Reading an antibody interface on selenoprotein W

The surface this antibody covers is a helix and the loop leading into it, on selenoprotein W from Nitzschia inconspicua. The helix mixes small nonpolar side chains with acidic ones, while the loop offers exposed backbone and charges of both signs. The binder is an Fv, made of paired heavy and light variable domains. All structures and binding effects here come from computer modeling, and none is measured.

Target sequence: MTKLKVQVQYCGYGKYYRGLKKWLEEQPDLADQIEIEGVEDRGVTGNFEIRIGPDRKLIHSKRTRGQGRAESTQERAVIAELIQDYIDENQ

Starting design: VH: EVQLVESGGGLVQPDGSLRLSCAVSGYSITSGYTWNWIRQTPGKGLEWVASVSYRGRIFYNPSVKGRITISRDGSKNTFYLQMNSLRAEDTAVYYCAKVLSPDSGFALDVWGQGTLVTVSS VL: DIQLTQSPSSLSASVGDRVTITCRASKSDSDYLSNYLNWYQQKPGRAPKLLIYAASSLQSGVPSRFSGSGSGTDFTLTISSLQPEDFATYYCQQTLSDPWTFGQGTKVEIK

This is the structural model for those sequences.
């Protein structure tokens, strides 16, 4: 079964991207089901944008929804819950 | 209407243990939201302790790591705070509370009445 | 950790006064704190009650005399015309980063 693509697009927030990636890969209910890809913007964009699946569903947006850089475990948990919801809905 | 009611507080000796309960009515704790414990002392004020999500993900304040655990029982619609190796600084009023929504900055919109835990000196 | 400092620690005011309480976050990584800055009211012997979330959004059922504003690291709660039932302690809270933290509180007394 192909792992779900999770794309994190960011600008200058590599520390926060790496922290989120590590945390998600440590979640037993997600670790074997997702593949996380980081895409760093070339310029200053303000992005920290997370899209999942072949339909590129936007589940987190710093630019358009005023969300953060996944610094808290609660924000990371919401991302994880939305990923799991997507997986459950597409089985 | 969502309501939260704490129970299980009381007087306990140092190094003792205590289990707090938060009974939830009006909403299933496994259907949504994040369920939280907050404590309050005159010295430290309000302090977030622990949370559990509707899917069972658990989060702790580093300050309580290793001594305090959160758990839940969906069949009883109740979540718990197990406190071990209690110290004087754990004396506080303990509240349970619900997050309004992820889009609300994780604001806590519904709170219980609080239960007092006193660790004797 | 993000520390929140409220000013003043206490105040006394008359019914009808405009009251302003400030909440200042410690510096660094606060660019989007406004979306994670909440205000609570607490009366003696009761649990906190949510007033304002995301810096400026009024919680359902809260009187419109309460308002919130601010950005960056500086935020304010304003009571436009103080009422007798507004005697309470007010707390700000941030949920931007772990651990979630609260301000130390501002006690408002009615003259």
């Amino acid at each position: 079964m192909t792992k779900l693509k999770v794309q994190v697009q960011y600008c200058g927030y590599g520390k926060y991207y790496r922290g989120l990636k590590k945390w998600l890969e440590e979640q037993p209910d997600l670790a074997d089901q997702i593949e996380i890809e980081g895409v760093e913007d070339r310029g200053v964009t303000g992005n920290f944008e997370i899209r999942i699946g072949p339909d590129r569903k936007l589940i987190h947006s710093k630019r358009t929804r005023g969300q953060g850089r996944a610094e808290s475990t609660q924000e990371r948990a919401v991302i994880a819950e939305l990923i799991q919801d997507y997986i459950d809905e597409n089985q | 209407e969502v309501q939260l009611v704490e129970s299980g507080g009381g007087l306990v000796q140092p190094d003792g243990s205590l289990r707090l309960s938060c009974a939830v009515s009006g909403y299933s704790i496994t259907s949504g939201y994040t369920w939280n414990w907050i404590r309050q002392t005159p010295g430290k004020g309000l302090e977030w302790v622990a949370s559990v999500s509707y899917r069972g993900r658990i989060f702790y304040n580093p300050s309580v790591k290793g001594r305090i655990t959160i758990s839940r029982d969906g069949s009883k619609n109740t979540f718990y705070l197990q406190m071990n190796s209690l110290r004087a600084e754990d004396t506080a009023v303990y509240y349970c509370a619900k997050v309004l929504s992820p889009d609300s900055g994780f604001a806590l919109d519904v709170w219980g009445q609080g239960t007092l835990v006193t660790v004797s000196s | 950790d993000i520390q929140l400092t409220q000013s003043p620690s206490s105040l006394s005011a008359s019914v009808g006064d405009r009251v302003t309480i400030t909440c200042r976050a410690s510096k660094s990584d606060s660019d989007y704190l406004s979306n994670y800055l909440n205000w609570y009211q607490q009366k003696p012997g009761r649990a906190p009650k949510l007033l304002i979330y995301a810096a400026s959004s009024l919680q359902s059922g809260v009187p419109s005399r309460f308002s919130g504003s601010g950005s960056g690291t500086d935020f304010t709660l304003t009571i436009s015309s103080l009422q007798p039932e507004d005697f309470a302690t007010y707390y700000c809270q941030q949920t931007l980063s772990d651990p979630w933290t609260f301000g130390q509180g501002t006690k408002v007394e009615i003259k």

Residues are numbered sequentially along each chain, without an antibody numbering scheme. Binder residues always carry the label heavy or light, and unlabeled residues belong to the target. At the start, the heavy chain lies along the helix from T73 to D88, while the light chain meets the loop around G66 to S72 and the first turn of the helix. Each variant is built on the running best, initially the starting design.

1. When heavy F59L and light D98N are modeled together, the complex is strongly destabilized. Heavy F59 had rested against T73, Q74 and A77, while light D98 hydrogen-bonded to the side chain and backbone of T73. The variant cannot be placed reliably, so there are no new contacts to read. Both changes look conservative, but one removes a flat ring and the other a negative charge that may suit the start of a helix. Either could be responsible, and neither is kept.

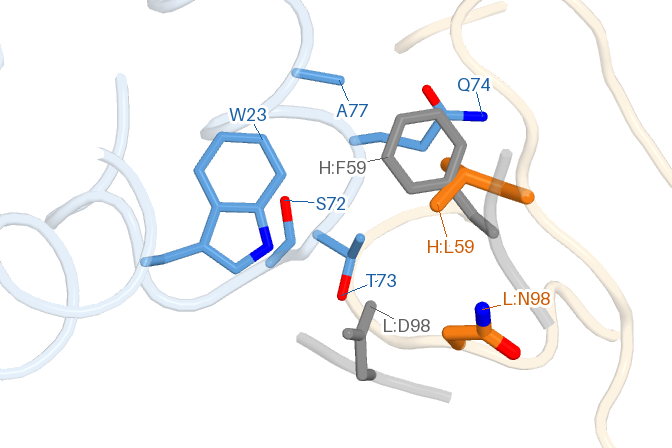
Heavy F59L and light D98N near T73, Q74 and A77, with old side chains in gray, new ones in orange and target residues in blue. Only one of the repeated predictions is pictured each time, with dashes for its possible hydrogen bonds; the text goes by what most predictions agree on, which may be fewer bonds.

2. The variant with heavy N36F and light D98P is predicted to bind far less avidly than the running best. Heavy N36 only grazed Q74, and phenylalanine needs much more room. Proline at light 98 has no polar side chain to offer T73 and also constrains the backbone. Again the model finds no dependable arrangement, so crowding and lost hydrogen bonds remain guesses. The starting design stays.

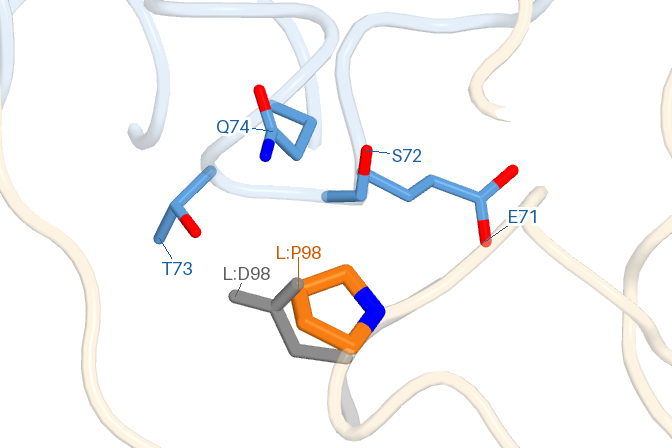
Light D98P beside E71, S72, T73 and Q74, with the variant laid onto the earlier design's pose.

3. For light L96K, the prediction is improved binding. The leucine made only glancing contact with E71 and S72, whereas the lysine forms a salt bridge with E71. The likely explanation is that a long, positively charged side chain can use an acid that a nonpolar one cannot. As the only change, it takes the credit and enters the running best.

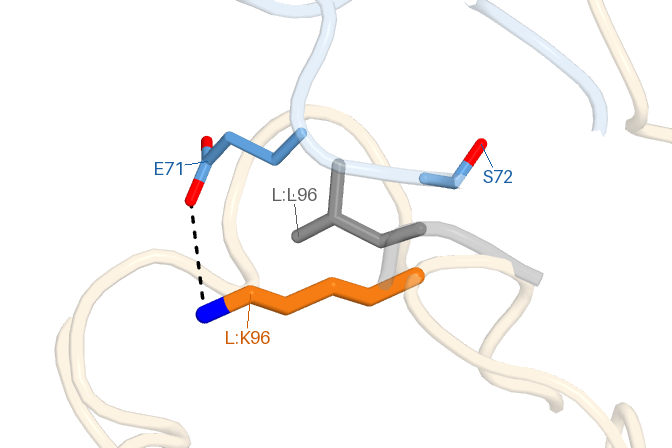
Light L96K next to E71 and S72.

4. With heavy T34W and heavy S104R, the modeled complex is stabilized. The threonine at heavy 34 hardly reached Q74. Tryptophan spreads across Q74, A77 and V78 and hydrogen-bonds to E81, a natural use for a broad ring with a single NH donor. Heavy 104 has no lasting target contact as either serine or arginine. Nearby, light D98 comes against Q74, heavy R57 loses its salt bridge to E81, and heavy F106 leaves E75. The visible gains center on the tryptophan, but the pairing leaves the credit unresolved. Both changes are carried forward.

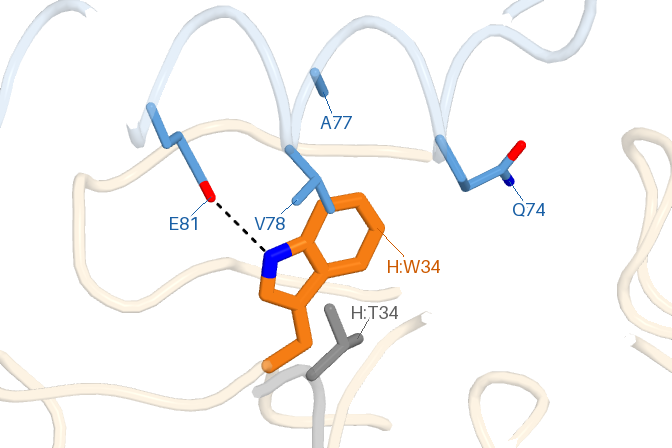
Heavy T34W with Q74, A77, V78 and E81.

5. Heavy R55I with light Y36F is predicted to bind less avidly than the running best. Heavy R55 had formed salt bridges with D85 and D88, and light Y36 had hydrogen-bonded to E75 and the backbone of G68. Neither replacement can make those polar contacts. The antibody settles in a different pose, with the isoleucine against V78, E81 and L82 and the phenylalanine against E71 and S72. Polar anchors on both chains may have held the earlier alignment. The pair is dropped.

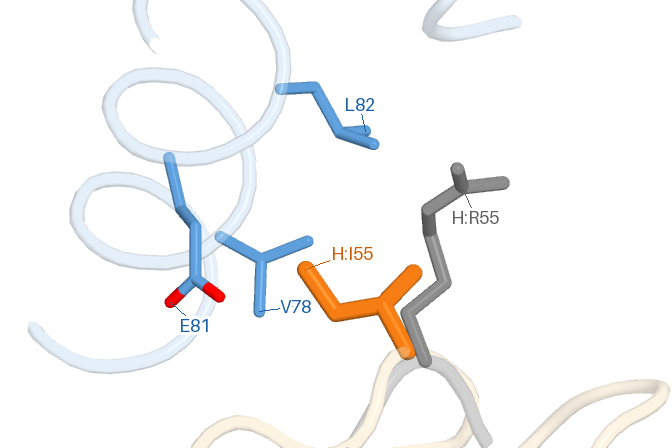
Heavy R55I with V78, E81 and L82, with the old binder laid onto the new pose.

6. For heavy Y54L with heavy R55K, predicted binding is greatly weakened. Heavy Y54 lay against E81 and D85 and hydrogen-bonded to D85, but leucine merely brushes E81. Lysine at heavy 55 keeps the salt bridge to D85 and loses the one to D88, perhaps because it lacks arginine's broad charged tip. Heavy W34 also loses its hydrogen bond to E81, and heavy R57 its bond to Q27. Heavy R57 regains a salt bridge to E81 and light D98 gains contacts, but these apparently do not compensate. Neither change is kept.

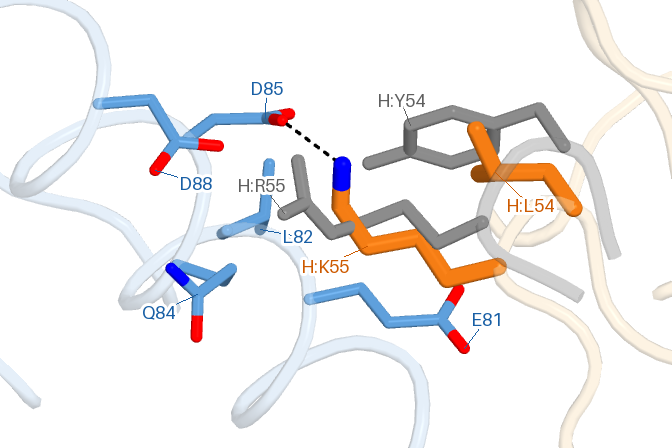
Heavy Y54L and heavy R55K near E81, Q84, D85 and D88.

7. Modeling heavy S53L with heavy Y54G strongly destabilizes the complex. Leucine at heavy 53 touches E81 but cannot hydrogen-bond to it as the serine did. Glycine at heavy 54 gives up the tyrosine's contact with D85 and scarcely meets E81. The bonds from heavy W34 to E81 and from heavy R57 to Q27 disappear again. Together with the previous variant, this suggests that the acidic stretch favors a connected set of hydrogen-bond donors, although heavy Y54 is not changed alone in either. The running best stands.

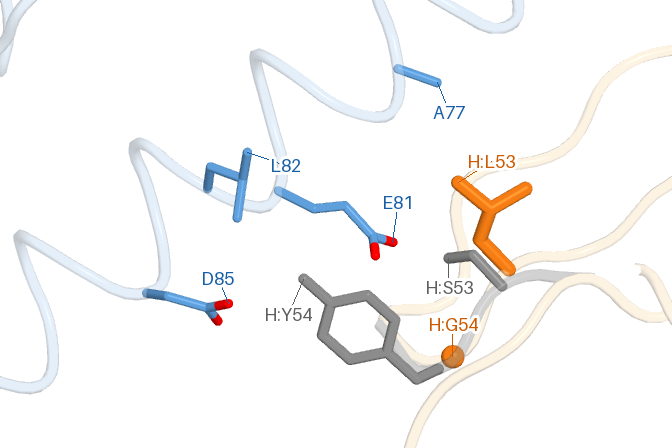
Heavy S53L and heavy Y54G near A77, E81, L82 and D85.

8. The variant carrying light K96N and light W100Y is expected to bind less avidly than the running best. Asparagine, short and neutral, loses the salt bridge to E71. Tyrosine at light 100 stays against Q74 and adds a hydrogen bond to it. Across the interface, heavy W34 loses its contact with Q74 and its bond to E81, while heavy R57 regains E81 and heavy F106 regains E75. With so much rearranging, the loss cannot be assigned to one change, and both are discarded.

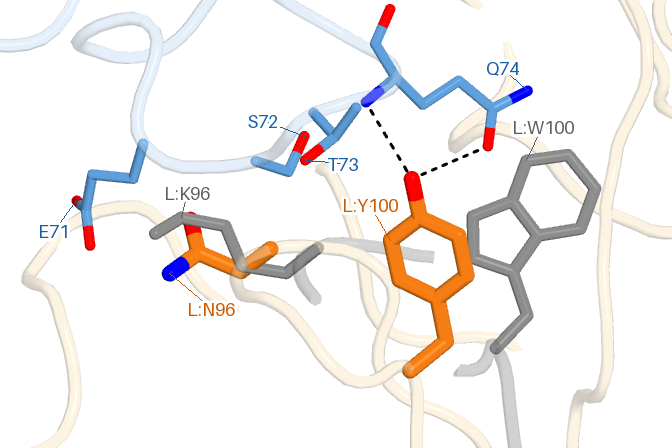
Light K96N and light W100Y beside E71, S72, T73 and Q74.

9. Heavy W34K alone is predicted to weaken binding severely. The tryptophan covered Q74, A77 and V78 and bonded to E81, and with lysine the model no longer settles on a reliable complex. A positive charge near E81 might look attractive, but this position also faces nonpolar side chains. Since threonine was tolerated here at the start, the cost of burying a charge probably adds to that of losing the ring. Tryptophan stays.

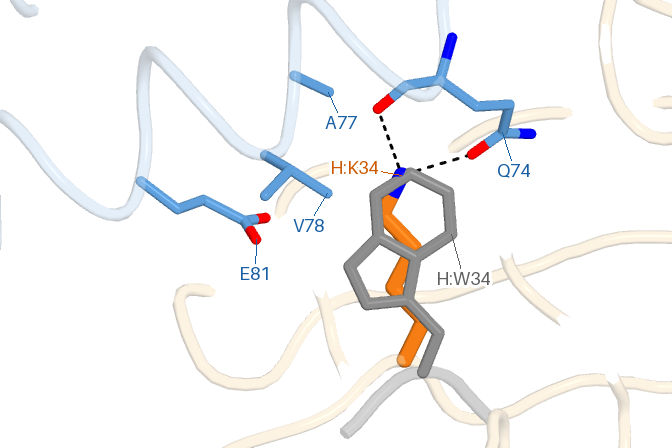
Heavy W34K near Q74, A77, V78 and E81.

10. When light N35Q is modeled, the complex is essentially unaffected. The asparagine touched G66 and hydrogen-bonded to its backbone. Glutamine, longer by one carbon, keeps the touch and loses the bond. That bond therefore seems to contribute little, as often happens where water can take a partner's place. The running best keeps asparagine.

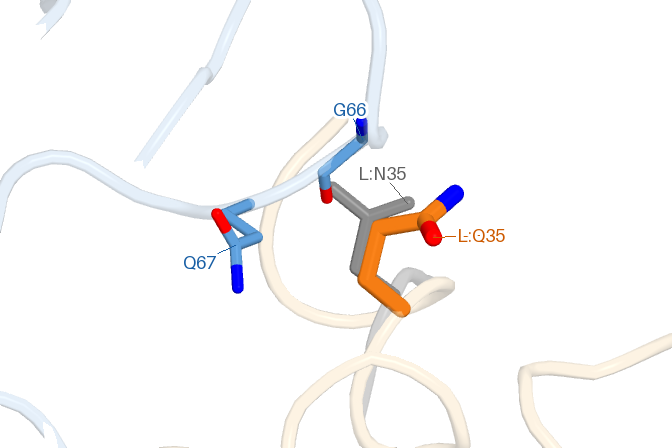
Light N35Q beside G66 and Q67.

11. Heavy R57Y with light P99V is predicted to bind more avidly than the running best. The arginine reached Q27 and formed a salt bridge with D29, while lying against A77 and E81. Tyrosine gives up Q27 and D29, but rests on W23, A77, A80 and E81 and hydrogen-bonds to Q84. A ring with a polar tip plausibly suits this largely nonpolar patch with a polar rim. Light 99 makes no sustained target contact either way, yet its neighbor light D98 gains hydrogen bonds involving the backbone at T73 and Q74, so replacing the proline may help indirectly. Both changes are carried forward, and neither can be credited alone.

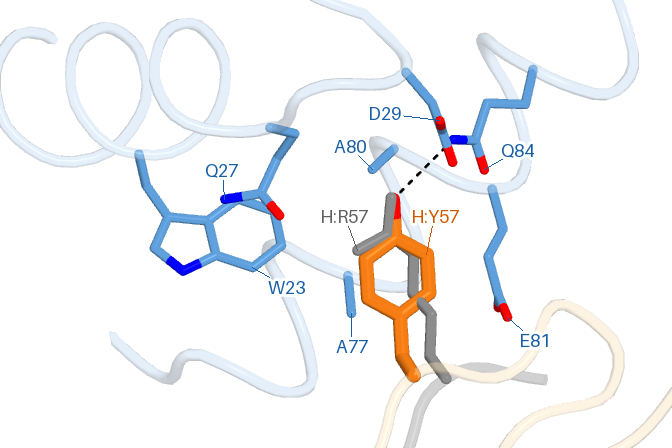
Heavy R57Y among W23, Q27, D29, A77, A80, E81 and Q84.

12. For heavy F106L, predicted binding is about unchanged. Phenylalanine sat against Q74 and V78, which the smaller leucine only skims, and light D98 picks up a hydrogen bond to T73. Either the ring contributes little or that gain offsets its loss. Phenylalanine is retained.

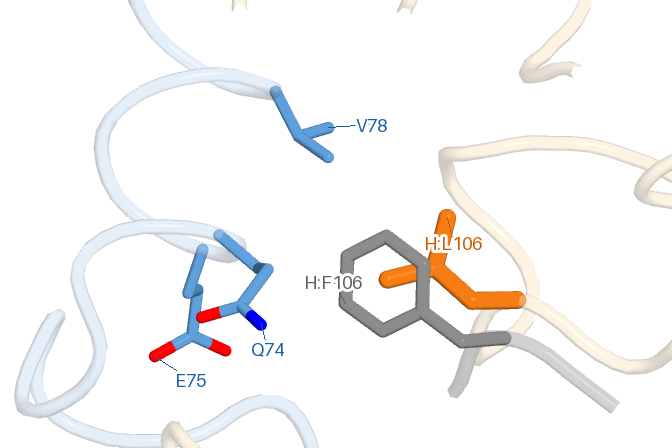
Heavy F106L near Q74, E75 and V78.

13. With heavy R55S and heavy P102K, the modeled complex is destabilized. Serine hydrogen-bonds to E81 but falls short of D85 and D88, the arginine's salt-bridge partners. Lysine at heavy 102 exchanges the proline's contact with V78 for contact with L82 and a salt bridge to D85. Supplying charge from another loop thus appears not to replace the original arrangement, although losing the rigid proline could carry its own cost. Neither change is adopted.

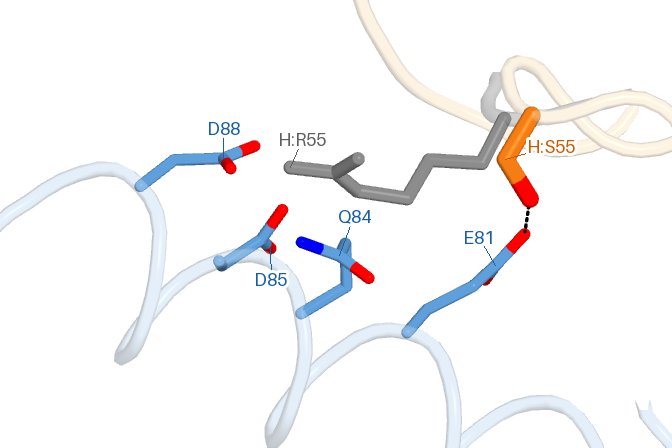
Heavy R55S with E81, Q84, D85 and D88.

14. The variant with heavy W34F and light K96L is expected to bind about as well as the running best. Phenylalanine keeps Q74 and V78 but loses A77 and the hydrogen bond to E81. Leucine gives up the salt bridge to E71, which is surprising to see tolerated after variant 3. By now, however, light K96 also sits near the positive R69, so removing it may relieve some repulsion. The contacts do not fully explain the tie, but neither lost polar contact looks indispensable in this background. The running best is unchanged.

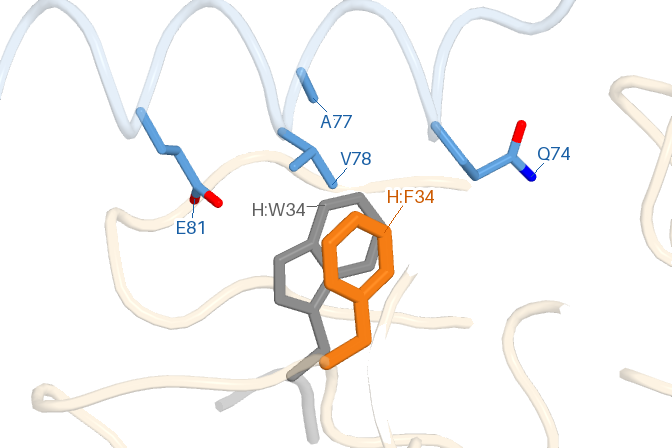
Heavy W34F with Q74, A77, V78 and E81.

15. For heavy D103H with light S97R, the prediction is again little change in binding. The aspartate only grazed Q67, whereas histidine hydrogen-bonds to it and touches L82. Arginine at light 97 replaces the serine's faint contact with S72 and Q74 with a salt bridge to E71, and light D98 gains a bond to T73. The added contacts bring no clear benefit, perhaps because they are exposed to water and E71 already has a partner in light K96. The pair is not carried forward.

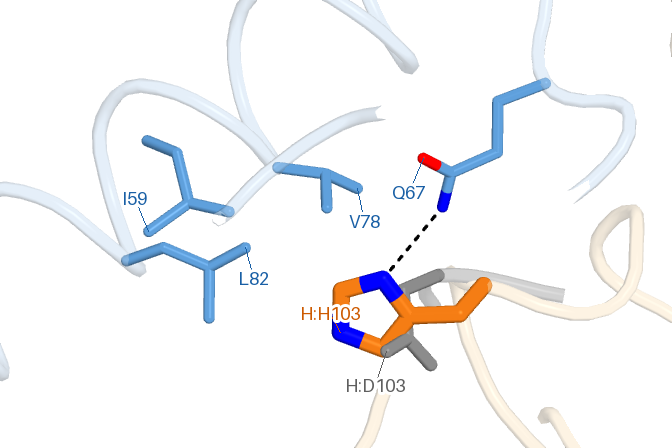
Heavy D103H near I59, Q67, V78 and L82.

16. When heavy S53Y and heavy F106H are modeled, the complex is sharply destabilized. A bulky ring replaces the small serine that bonded to E81, and a more polar ring replaces the phenylalanine against Q74 and V78. No trustworthy placement emerges. Crowding at heavy 53 would fit the poor showing of the earlier variant with leucine there, but histidine may also be ill suited to V78. Both changes are dropped.

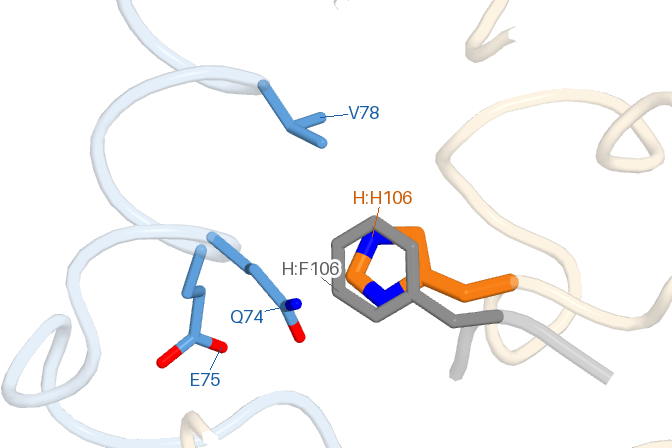
Heavy F106H near Q74, E75 and V78.

17. Heavy F59E with heavy P102K is expected to bind less avidly than the running best. Glutamate hydrogen-bonds to T73 and still touches Q74, but loses the ring's contact with A77. Lysine at heavy 102 keeps V78, adds L82 and this time forms a salt bridge with E81. Both changes put charge where nonpolar side chains had been, and the cost of stripping away water may outweigh the new bonds. The running best stays.

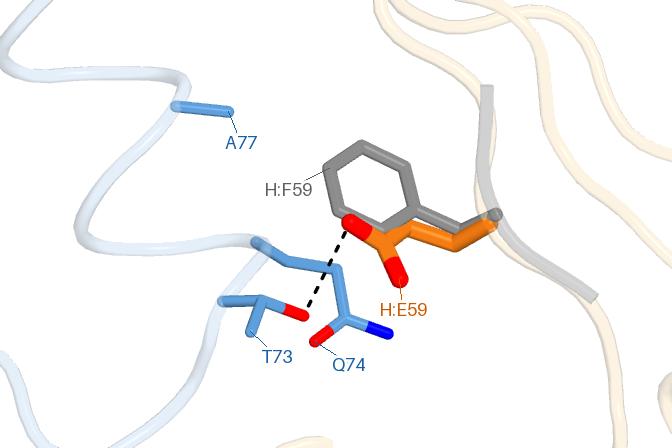
Heavy F59E with T73, Q74 and A77.

The best design overall is variant 11, which is predicted to bind far better than the start and has a confidently modeled interface. It carries heavy T34W, heavy R57Y, heavy S104R, light L96K and light P99V.

Final design: VH: EVQLVESGGGLVQPDGSLRLSCAVSGYSITSGYWWNWIRQTPGKGLEWVASVSYRGYIFYNPSVKGRITISRDGSKNTFYLQMNSLRAEDTAVYYCAKVLSPDRGFALDVWGQGTLVTVSS VL: DIQLTQSPSSLSASVGDRVTITCRASKSDSDYLSNYLNWYQQKPGRAPKLLIYAASSLQSGVPSRFSGSGSGTDFTLTISSLQPEDFATYYCQQTKSDVWTFGQGTKVEIK

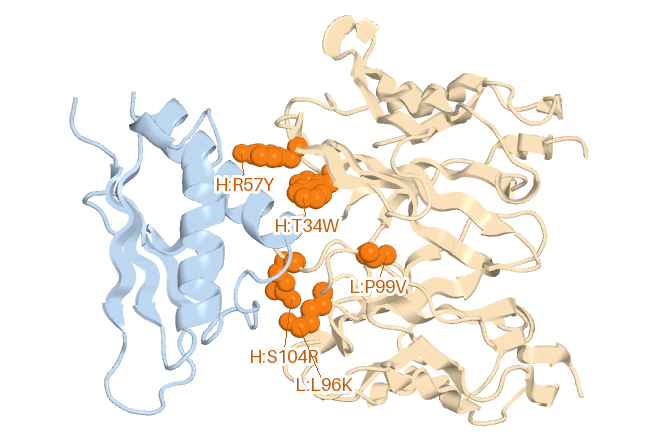
The whole final complex, with the target in pale blue, the binder in pale orange and the side chains that differ from the start as orange spheres.

For this target, the predictions favor aromatic cover over the helix, with polar partners along its acidic stretch. The cover comes from tryptophan or phenylalanine at heavy 34 over Q74 and V78, tyrosine at heavy 57 against W23, A77 and A80, and phenylalanine at heavy 59 by T73 and A77. Heavy P102, heavy F106 and light W100 complete it, with leucine tolerated at heavy 106. For E81, D85 and D88, the favored set is a small hydroxyl at heavy 53, tyrosine at heavy 54 and arginine at heavy 55.

Around the loop, the predictions favor light Y36 for G68 and E75 and light D98 at the start of the helix. Lysine at light 96 can help by pairing with E71, though its value depends on the background, and light 35 accepts either amide. Most of these preferences rest on paired changes, so they are firmer for groups of residues than for single ones. The clearest thing to avoid is lysine at heavy 34. The predictions also lean against charge at heavy 59 or heavy 102, bulk at heavy 53, and removing the polar groups that meet D85, D88 and T73.